Interviewer: What surface of the target, a GRF-type domain-containing protein from Camelineae, does this minibinder cover?

Designer: Mostly loops and a short helical stretch, where exposed aromatic side chains lie among charged ones. The structures and binding effects discussed here all come from evaluating computer-modelled interfaces, not from measurement.

Interviewer: The target sequence is MPISYTQSSESEPSEDMSWARADGNWGIPRYCFCGTYVKLVVCTTGNNQGRKEYKCPNYEDGGEHLQKWWDDAVNEEFSVVRNKFETQKESIHHAYQNPMLESLRESVRIMRAQLDDLEKRLEEKETQISKLRDLLAKW

The binder starts as DSSSRRKLRRFLWELLAYLRRQGVLVEGFPDLPDRAVLEFEGRVVELTILDDSTMRVRVDGREVVFELPPDVSKEEFARKVLEAYRLAAQ

This is the structural model for those sequences.
């Protein structure tokens, strides 16, 4: 019986609906819910003075508007990039683990042996040519 | 913009953020909050908010358009999007 990965955990978010209960304010925002492009600004008040934030220009108009601290957003994005990088490293490692590297190593070994043989043959031919030049010079 | 459209934008953005956290490639359009393009299961998927109650899911050129009630929950939104994806991907 073939073994296959289960896809129920990835393809059925409705069962668990964990994303619906998770922090939806994740990552670097681009647009506010009102349709306006968020801007990166520096907080000027309170304990967070000097801290950068992505903020809807209409934030003070009332209603629901986006605000996200820059450092939180960037750290969240970096975690995904880091995980993707590690996955790609593992995939490259797996792809080259033994079969391709061994084949390449063997090819290099064969080419080195061929080069060594050709060098020896060239030395022999150079010796033969030198001897022939000496013989001809006497004629 | 209506509160219904703003709600759909919030749900779409939250769904995309979740998918990005799971490693799904998302290539939204920078000037529009109502449309996103992503790669899922080796297919190009486009999600579009058409109006205050209507969305479109397009997979590789096939599309499904569906409606959402004004009081749709985040869970119901996700279910509808997934259902539309499965229909468009068949």
């Amino acid at each position: 019986m073939p073994i296959s990965y289960t896809q129920s955990s990835e393809s059925e978010p409705s069962e668990d609906m964990s994303w619906a209960r998770a922090d939806g304010n994740w990552g670097i925002p681009r647009y506010c819910f009102c349709g306006t492009y968020v801007k990166l600004v520096v907080c000027t008040t309170g304990n967070n003075q000097g801290r950068k934030e992505y903020k809807c220009p209409n934030y003070e108009d009332g209603g629901e508007h986006l605000q996200k601290w820059w450092d939180d957003a960037v750290n969240e994005e970096f975690s995904v990039v880091r995980n993707k990088f590690e996955t790609q490293k593992e995939s490259i490692h797996h792809a080259y683990q033994n079969p391709m590297l061994e084949s390449l190593r063997e090819s290099v070994r064969i080419m080195r042996a061929q080069l060594d043989d050709l060098e020896k043959r060239l030395e022999e031919k150079e010796t033969q040519i030198s001897k022939l030049r000496d013989l001809l010079a006497k004629w | 913009d209506s509160s219904s459209r703003r709600k759909l934008r919030r749900f779409l953005w939250e769904l995309l953020a979740y998918l990005r956290r799971q490693g799904v490639l998302v290539e939204g359009f920078p000037d529009l909050p109502d449309r996103a393009v992503l790669e899922f299961e080796g297919r190009v998927v486009e999600l579009t908010i058409l109006d205050d109650s209507t969305m479109r899911v397009r997979v590789d050129g096939r599309e499904v358009v569906f409606e959402l009630p004004p009081d749709v929950s985040k869970e119901e939104f996700a279910r509808k999007v997934l259902e539309a994806y499965r229909l468009a991907a068949q």

What happens with Tyr18Phe in the binder's first helix and Lys74Ile in its second?

Designer: Predicted binding is weaker. Both original residues rest against target Trp19, and Lys74 also hydrogen-bonds to the backbone of target Ala20. The mutant has no reliable placement. Each edit removes a polar group, but their effects can't be separated.

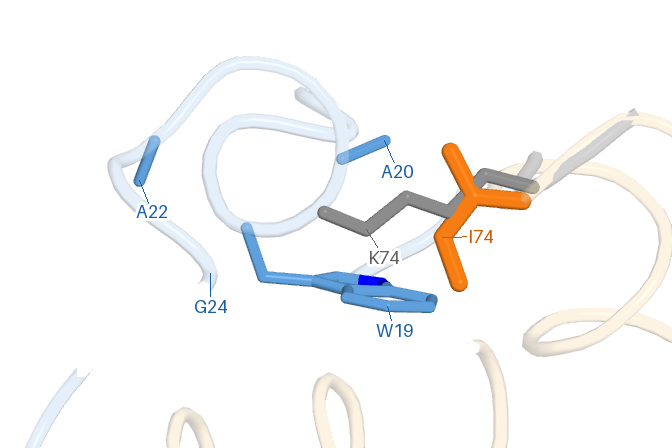
Lys74Ile overlaid on the earlier pose near target Trp19 and Ala20, with the old side chain gray, the new one orange and target residues blue. These views use one predicted model apiece and draw its polar contacts as dashes; only those that persist from model to model count as bonds in the text.

Interviewer: What about Arg6Met, early in the first helix?

Designer: It is predicted to be tolerated, with no gain. Methionine lies against target Phe33 and Cys34 as arginine does, suggesting that a long, flexible chain serves here even without a charge. The pose shifts, and binder Leu32 loses its backbone hydrogen bond to target Tyr31.

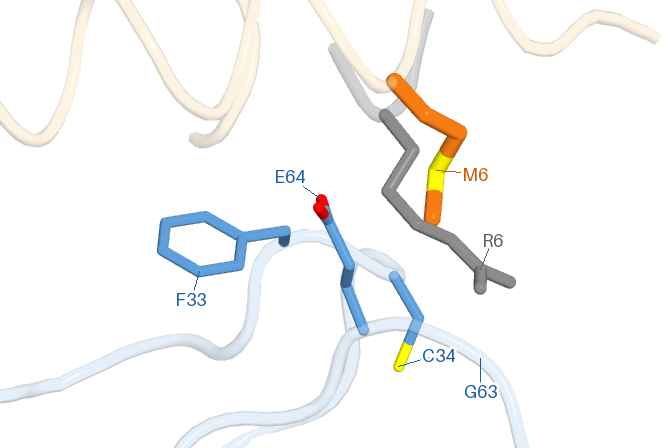
Arg6Met beside target Phe33, Cys34 and Glu64.

Interviewer: And Phe29Leu, in the loop after that helix?

Designer: Predicted binding is about the same. Phe29 makes a backbone hydrogen bond to target Tyr31, whereas leucine only grazes target Arg30 and Tyr31. Neither that bond nor the ring seems essential.

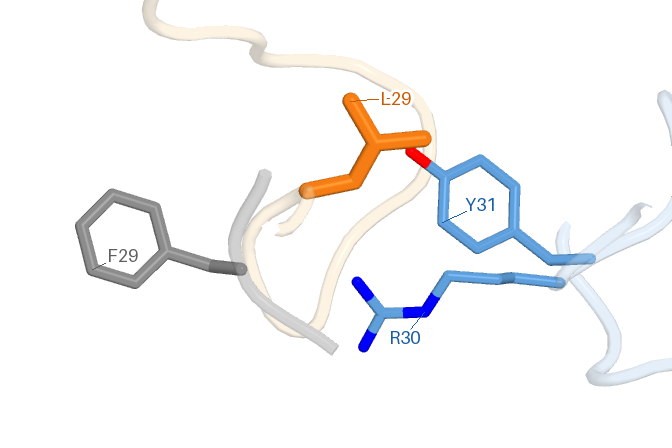
Phe29Leu near target Arg30 and Tyr31.

Interviewer: How does its neighbour fare, with Pro30Tyr?

Designer: That edit is predicted to impair binding. Pro30 sits against target Arg30 and hydrogen-bonds through its backbone to target Tyr31, while the mutant's position is uncertain. Proline restricts the backbone, so it may hold this loop in a useful shape.

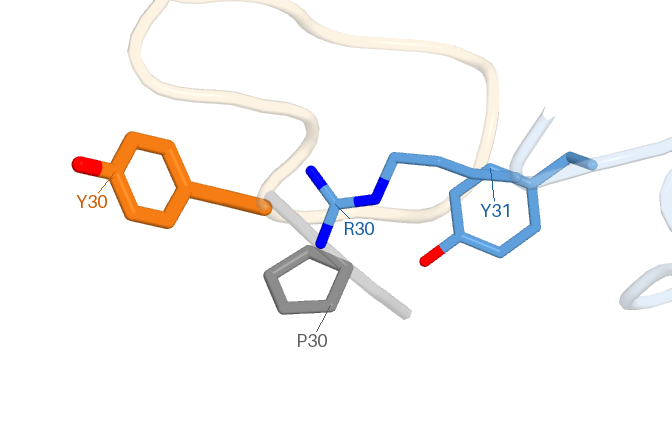
Pro30Tyr overlaid on the earlier pose, with target Arg30 and Tyr31.

Interviewer: Suppose Tyr18Phe is paired with Arg20Tyr, also in the first helix?

Designer: The pair is expected to reduce affinity. Arg20 lies on target Trp26 and forms a salt bridge with target Glu77, which tyrosine cannot do. No dependable pose emerges, and the loss of the binder's Tyr18 hydroxyl could also contribute.

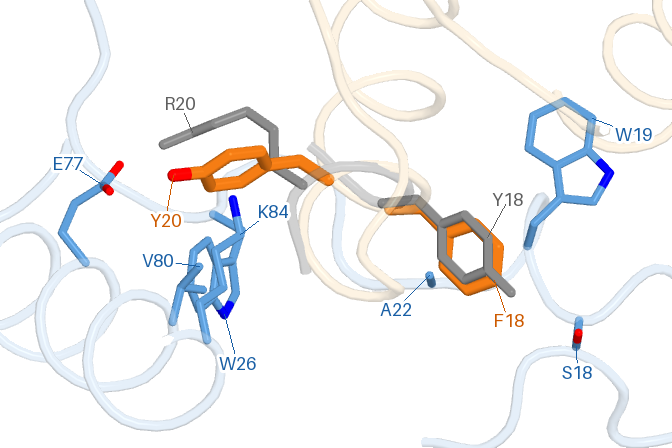
Arg20Tyr and Tyr18Phe, with target Trp19, Trp26 and Glu77.

Interviewer: What do Pro30Val and Lys74Leu do together?

Designer: They are predicted to be damaging, and the model cannot place the mutant with confidence. Valine lacks proline's ring, and leucine cannot reproduce lysine's hydrogen bond to target Ala20. Either could be responsible, so the starting design remains the running best.

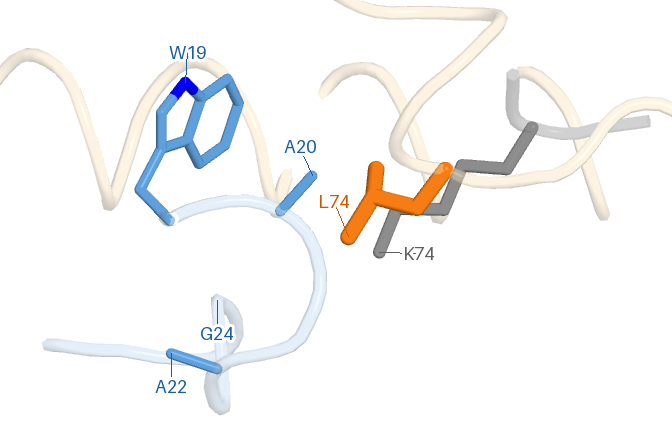
Lys74Leu near target Trp19, Ala20 and Ala22.

Interviewer: And Arg6Glu, which reverses a charge?

Designer: Predicted binding is weaker, with no trustworthy pose. Since methionine is tolerated, losing the positive charge is an unlikely explanation on its own. Glutamate probably covers target Phe33 and Cys34 less well, and may be repelled by nearby target Glu64.

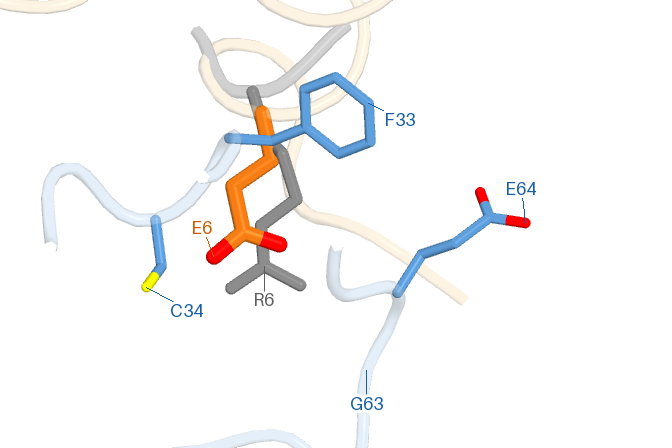
Arg6Glu beside target Phe33, Cys34 and Glu64.

Interviewer: What comes of Glu14Ala, midway along the first helix?

Designer: It is predicted to improve binding, and becomes the running best. Glutamate lies against target Gly24; alanine meets target Ala22 and Asp23 in a shifted pose. Binder Tyr18 gains contact with target Ser18, while binder Glu75 leaves target Met17. A small, neutral side chain plausibly fits this acidic loop better.

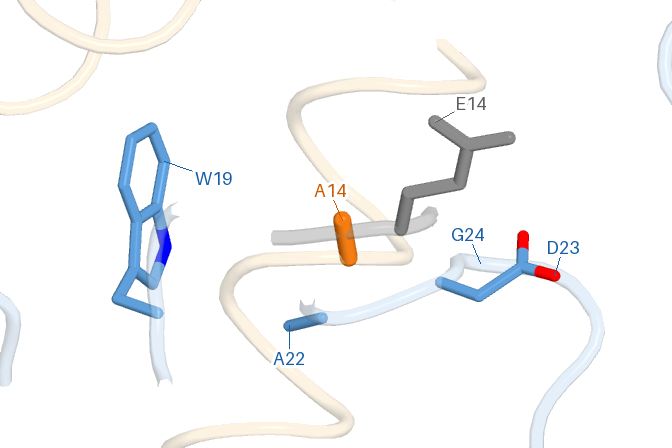
Glu14Ala with target Ala22, Asp23 and Gly24.

Interviewer: On that background, what about Asp1Ser at the binder's tip and Arg21Met in the first helix?

Designer: Predicted binding is far stronger, and both edits are carried forward. Asp1 only brushes target Cys34 and Gly35, and serine makes no lasting contact. Met21 rests on target Trp26 as arginine does, offering the ring a nonpolar partner. Elsewhere, binder Arg6 gains packing and a hydrogen bond to the backbone of target Glu64, and binder Arg10 gains a salt bridge with target Asp23, though binder Pro30 loses its hydrogen bond. Neither edit can be credited alone.

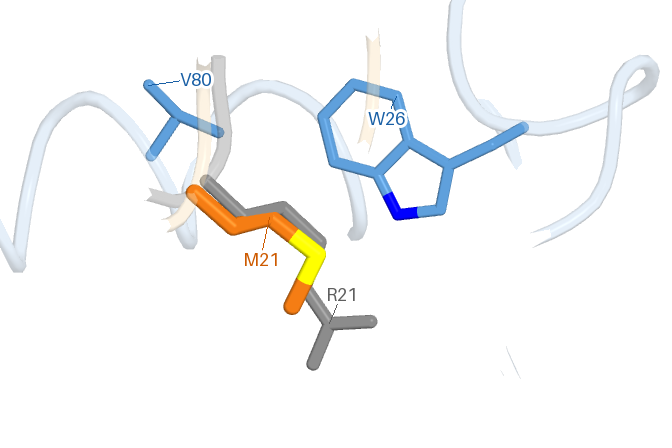
Arg21Met beside target Trp26 and Val80.

Interviewer: How about Ser4His with Lys7Arg, near the start of the first helix?

Designer: The pair is expected to leave affinity roughly unchanged. Neither position engages the target consistently, before or after, so the running best stands.

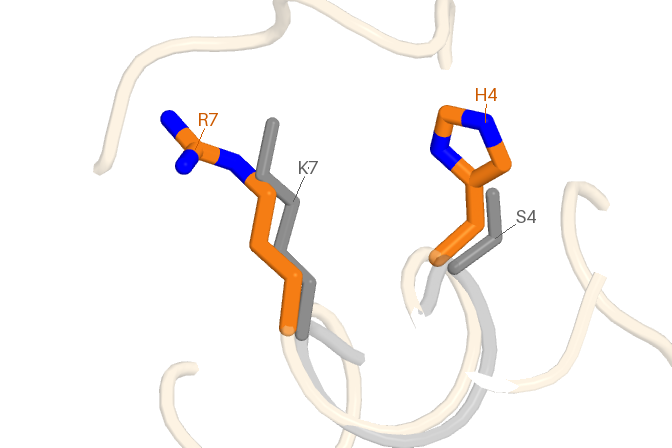
Ser4His and Lys7Arg, with no target residue close enough to draw.

Interviewer: And Lys7Arg alone?

Designer: It is predicted to be tolerated, without benefit. Arginine keeps the positive charge and just reaches target Glu64, apparently too lightly to matter.

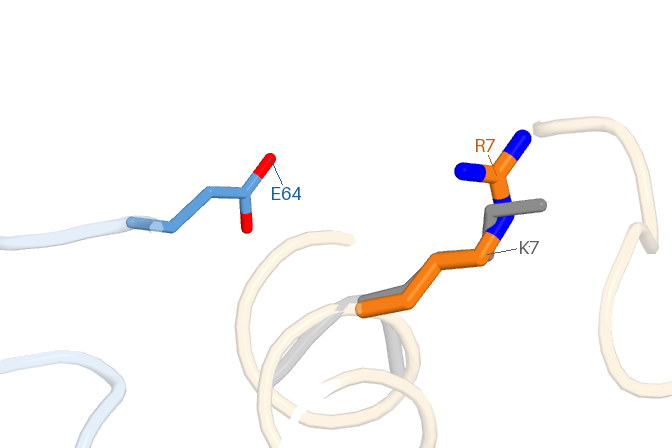
Lys7Arg near target Glu64.

Interviewer: What if Ser4His comes with Leu38Phe, in the binder's first strand?

Designer: Predicted binding hardly changes. Neither site has a stable contact with the target in either form. Binder Lys74 gains a backbone hydrogen bond to target Trp19, while binder Arg10 stops packing against target Glu64. The edits aren't kept.

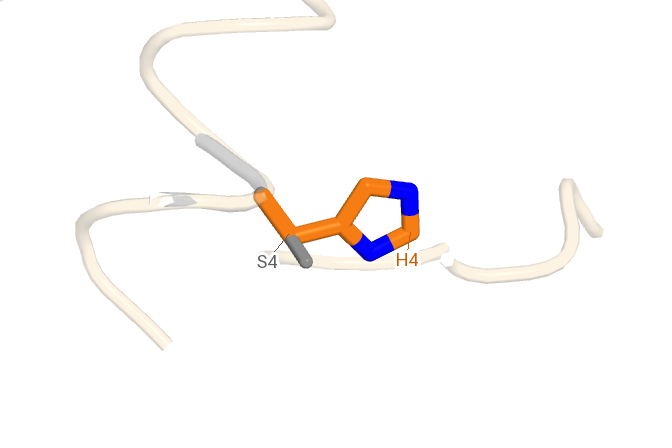
Ser4His, with no target residue within drawing range.

Interviewer: What does Leu32Ile do in the loop?

Designer: It is predicted to be neutral. Leucine and isoleucine, similar in size and both hydrophobic, each only skim target Tyr31.

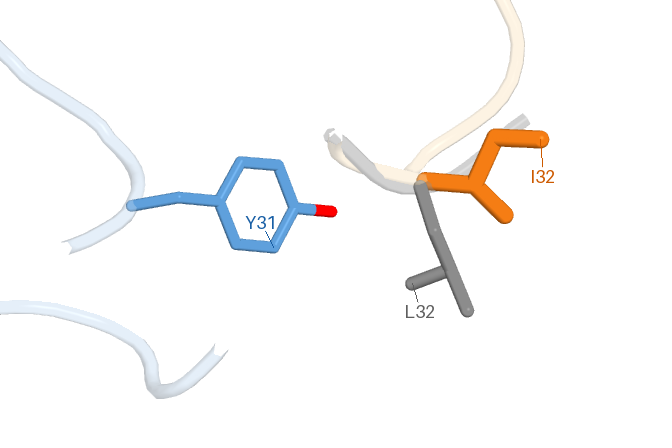
Leu32Ile next to target Tyr31.

Interviewer: And Arg6Gly together with Arg10Phe, a helical turn apart?

Designer: They are predicted to be severely damaging, leaving no convincing pose. Both arginines lie against target Phe33 and Glu64, and Arg10 forms salt bridges with target Asp23 and Glu64. The mutant strips both positive charges from this acidic patch, and glycine may also loosen the helix.

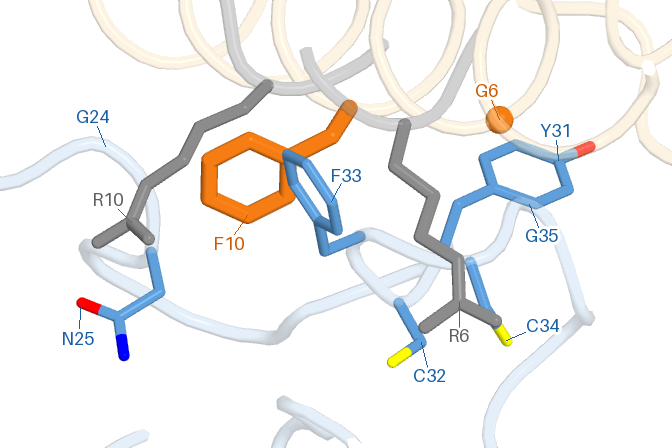
Arg6Gly and Arg10Phe, with target Tyr31, Phe33 and Cys34.

Interviewer: What about Arg20Thr in the first helix with Glu75Lys in the second?

Designer: That combination is expected to reduce affinity sharply, and the binder's placement becomes uncertain. Threonine is short and uncharged, so it cannot replace arginine's salt bridge to target Glu77 and probably covers less of target Trp26. Glu75 only grazes target Trp19, which makes the loss of Arg20 the likelier cause, though it isn't isolated.

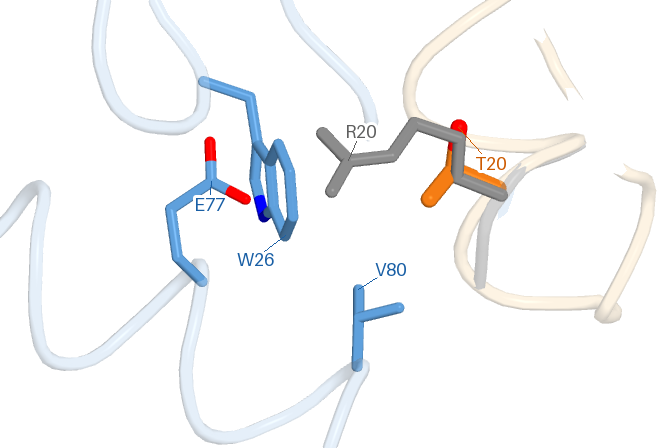
Arg20Thr overlaid on the earlier pose, with target Trp26, Glu77 and Val80.

Interviewer: How do Leu32Phe in the loop and Leu38Phe in the strand fare together?

Designer: They are predicted to be advantageous, giving a new running best. The contacts don't explain it: Phe32 gives up leucine's faint touch on target Tyr31, position 38 still has no regular target partner, and binder Arg9 loses its hydrogen bond to the backbone of target Cys34. The larger rings might alter packing within the binder, but that is conjecture.

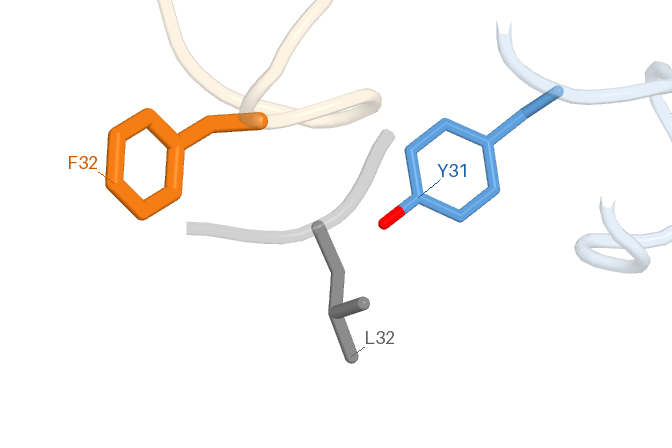
Leu32Phe near target Tyr31.

Interviewer: From there, what about Lys7Arg with Phe40Trp, further along the strand?

Designer: Predicted binding stays about level. Both positions start without a persistent contact. Arginine again brushes target Glu64, and the larger tryptophan reaches target Met1, but these additions bring no evident benefit and aren't kept.

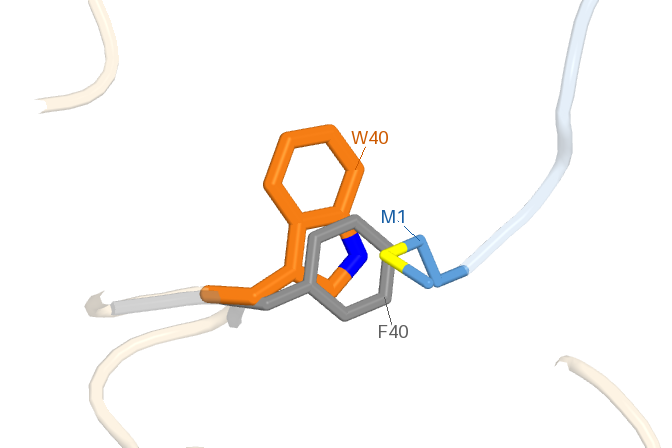
Phe40Trp beside target Met1, with the earlier binder overlaid on the new pose.

Interviewer: And Ser4His by itself?

Designer: It is predicted to impair binding. Neither serine nor histidine holds on to the target, so any effect is presumably indirect. Binder Arg6 stops packing against target Glu64, while binder Arg9 regains its bond to target Cys34. The same edit sits in neutral pairs on the previous running best, so context may matter.

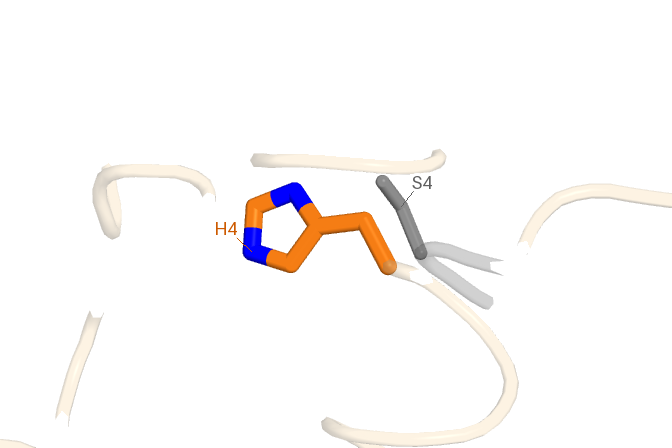
Ser4His, with no target residue near enough to show.

Interviewer: What happens with Arg6Tyr and Leu15Ala, both in the first helix?

Designer: Predicted binding is weaker. Tyrosine still covers target Phe33 and Cys34 but loses arginine's packing and hydrogen bond with target Glu64. Alanine still meets target Trp19, with less hydrophobic surface to offer than leucine. Either edit could account for the decline.

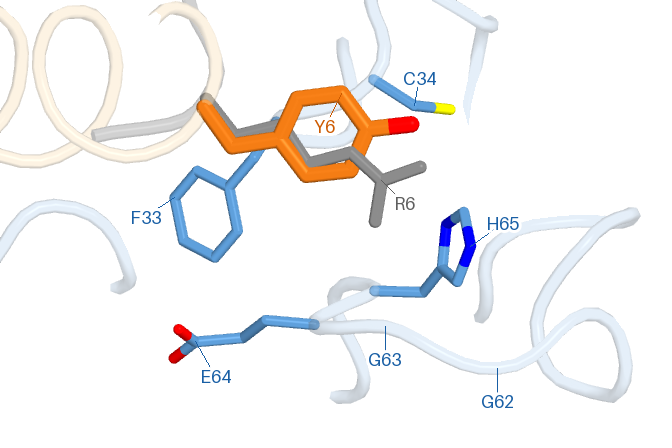
Arg6Tyr with target Phe33, Cys34 and Glu64.

Interviewer: Which design is best overall?

Designer: The one carrying Asp1Ser, Glu14Ala, Arg21Met, Leu32Phe and Leu38Phe. Its predicted binding is far stronger than the starting design's, and its interface is modelled with confidence.

Its sequence is SSSSRRKLRRFLWALLAYLRMQGVLVEGFPDFPDRAVFEFEGRVVELTILDDSTMRVRVDGREVVFELPPDVSKEEFARKVLEAYRLAAQ

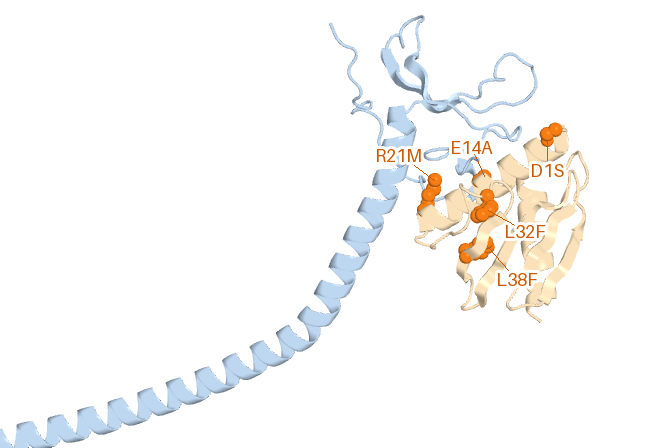
The whole final complex, with the target pale blue, the binder pale orange and side chains that differ from the start as orange spheres.

Interviewer: So what does this target want from a binder?

Designer: The predictions favor a helix that covers its aromatic residues and meets its acidic ones with arginine. Binder Arg6 and Arg10 work around target Phe33 and Glu64, with Arg10 also reaching target Asp23, and binder Arg20 links target Trp26 and Glu77. Binder Trp13 lies across target Tyr31, Cys32 and Phe33, although no mutant tests it. Binder Leu15, Tyr18, Lys74 and Ala78 surround target Trp19, with Lys74 also hydrogen-bonding to the nearby target backbone.

They favor a small, neutral residue at binder position 14 and proline at 30. Methionine at 21 paired with serine at 1 is favored, as are phenylalanines at 32 and 38 together. They argue against an acid at 6 or 14 and, on the evidence of paired edits, against giving up Arg10, Arg20, the Tyr18 hydroxyl or the charged tip of Lys74. Extra contacts at the margins, as at binder positions 7 and 40, bring no predicted gain.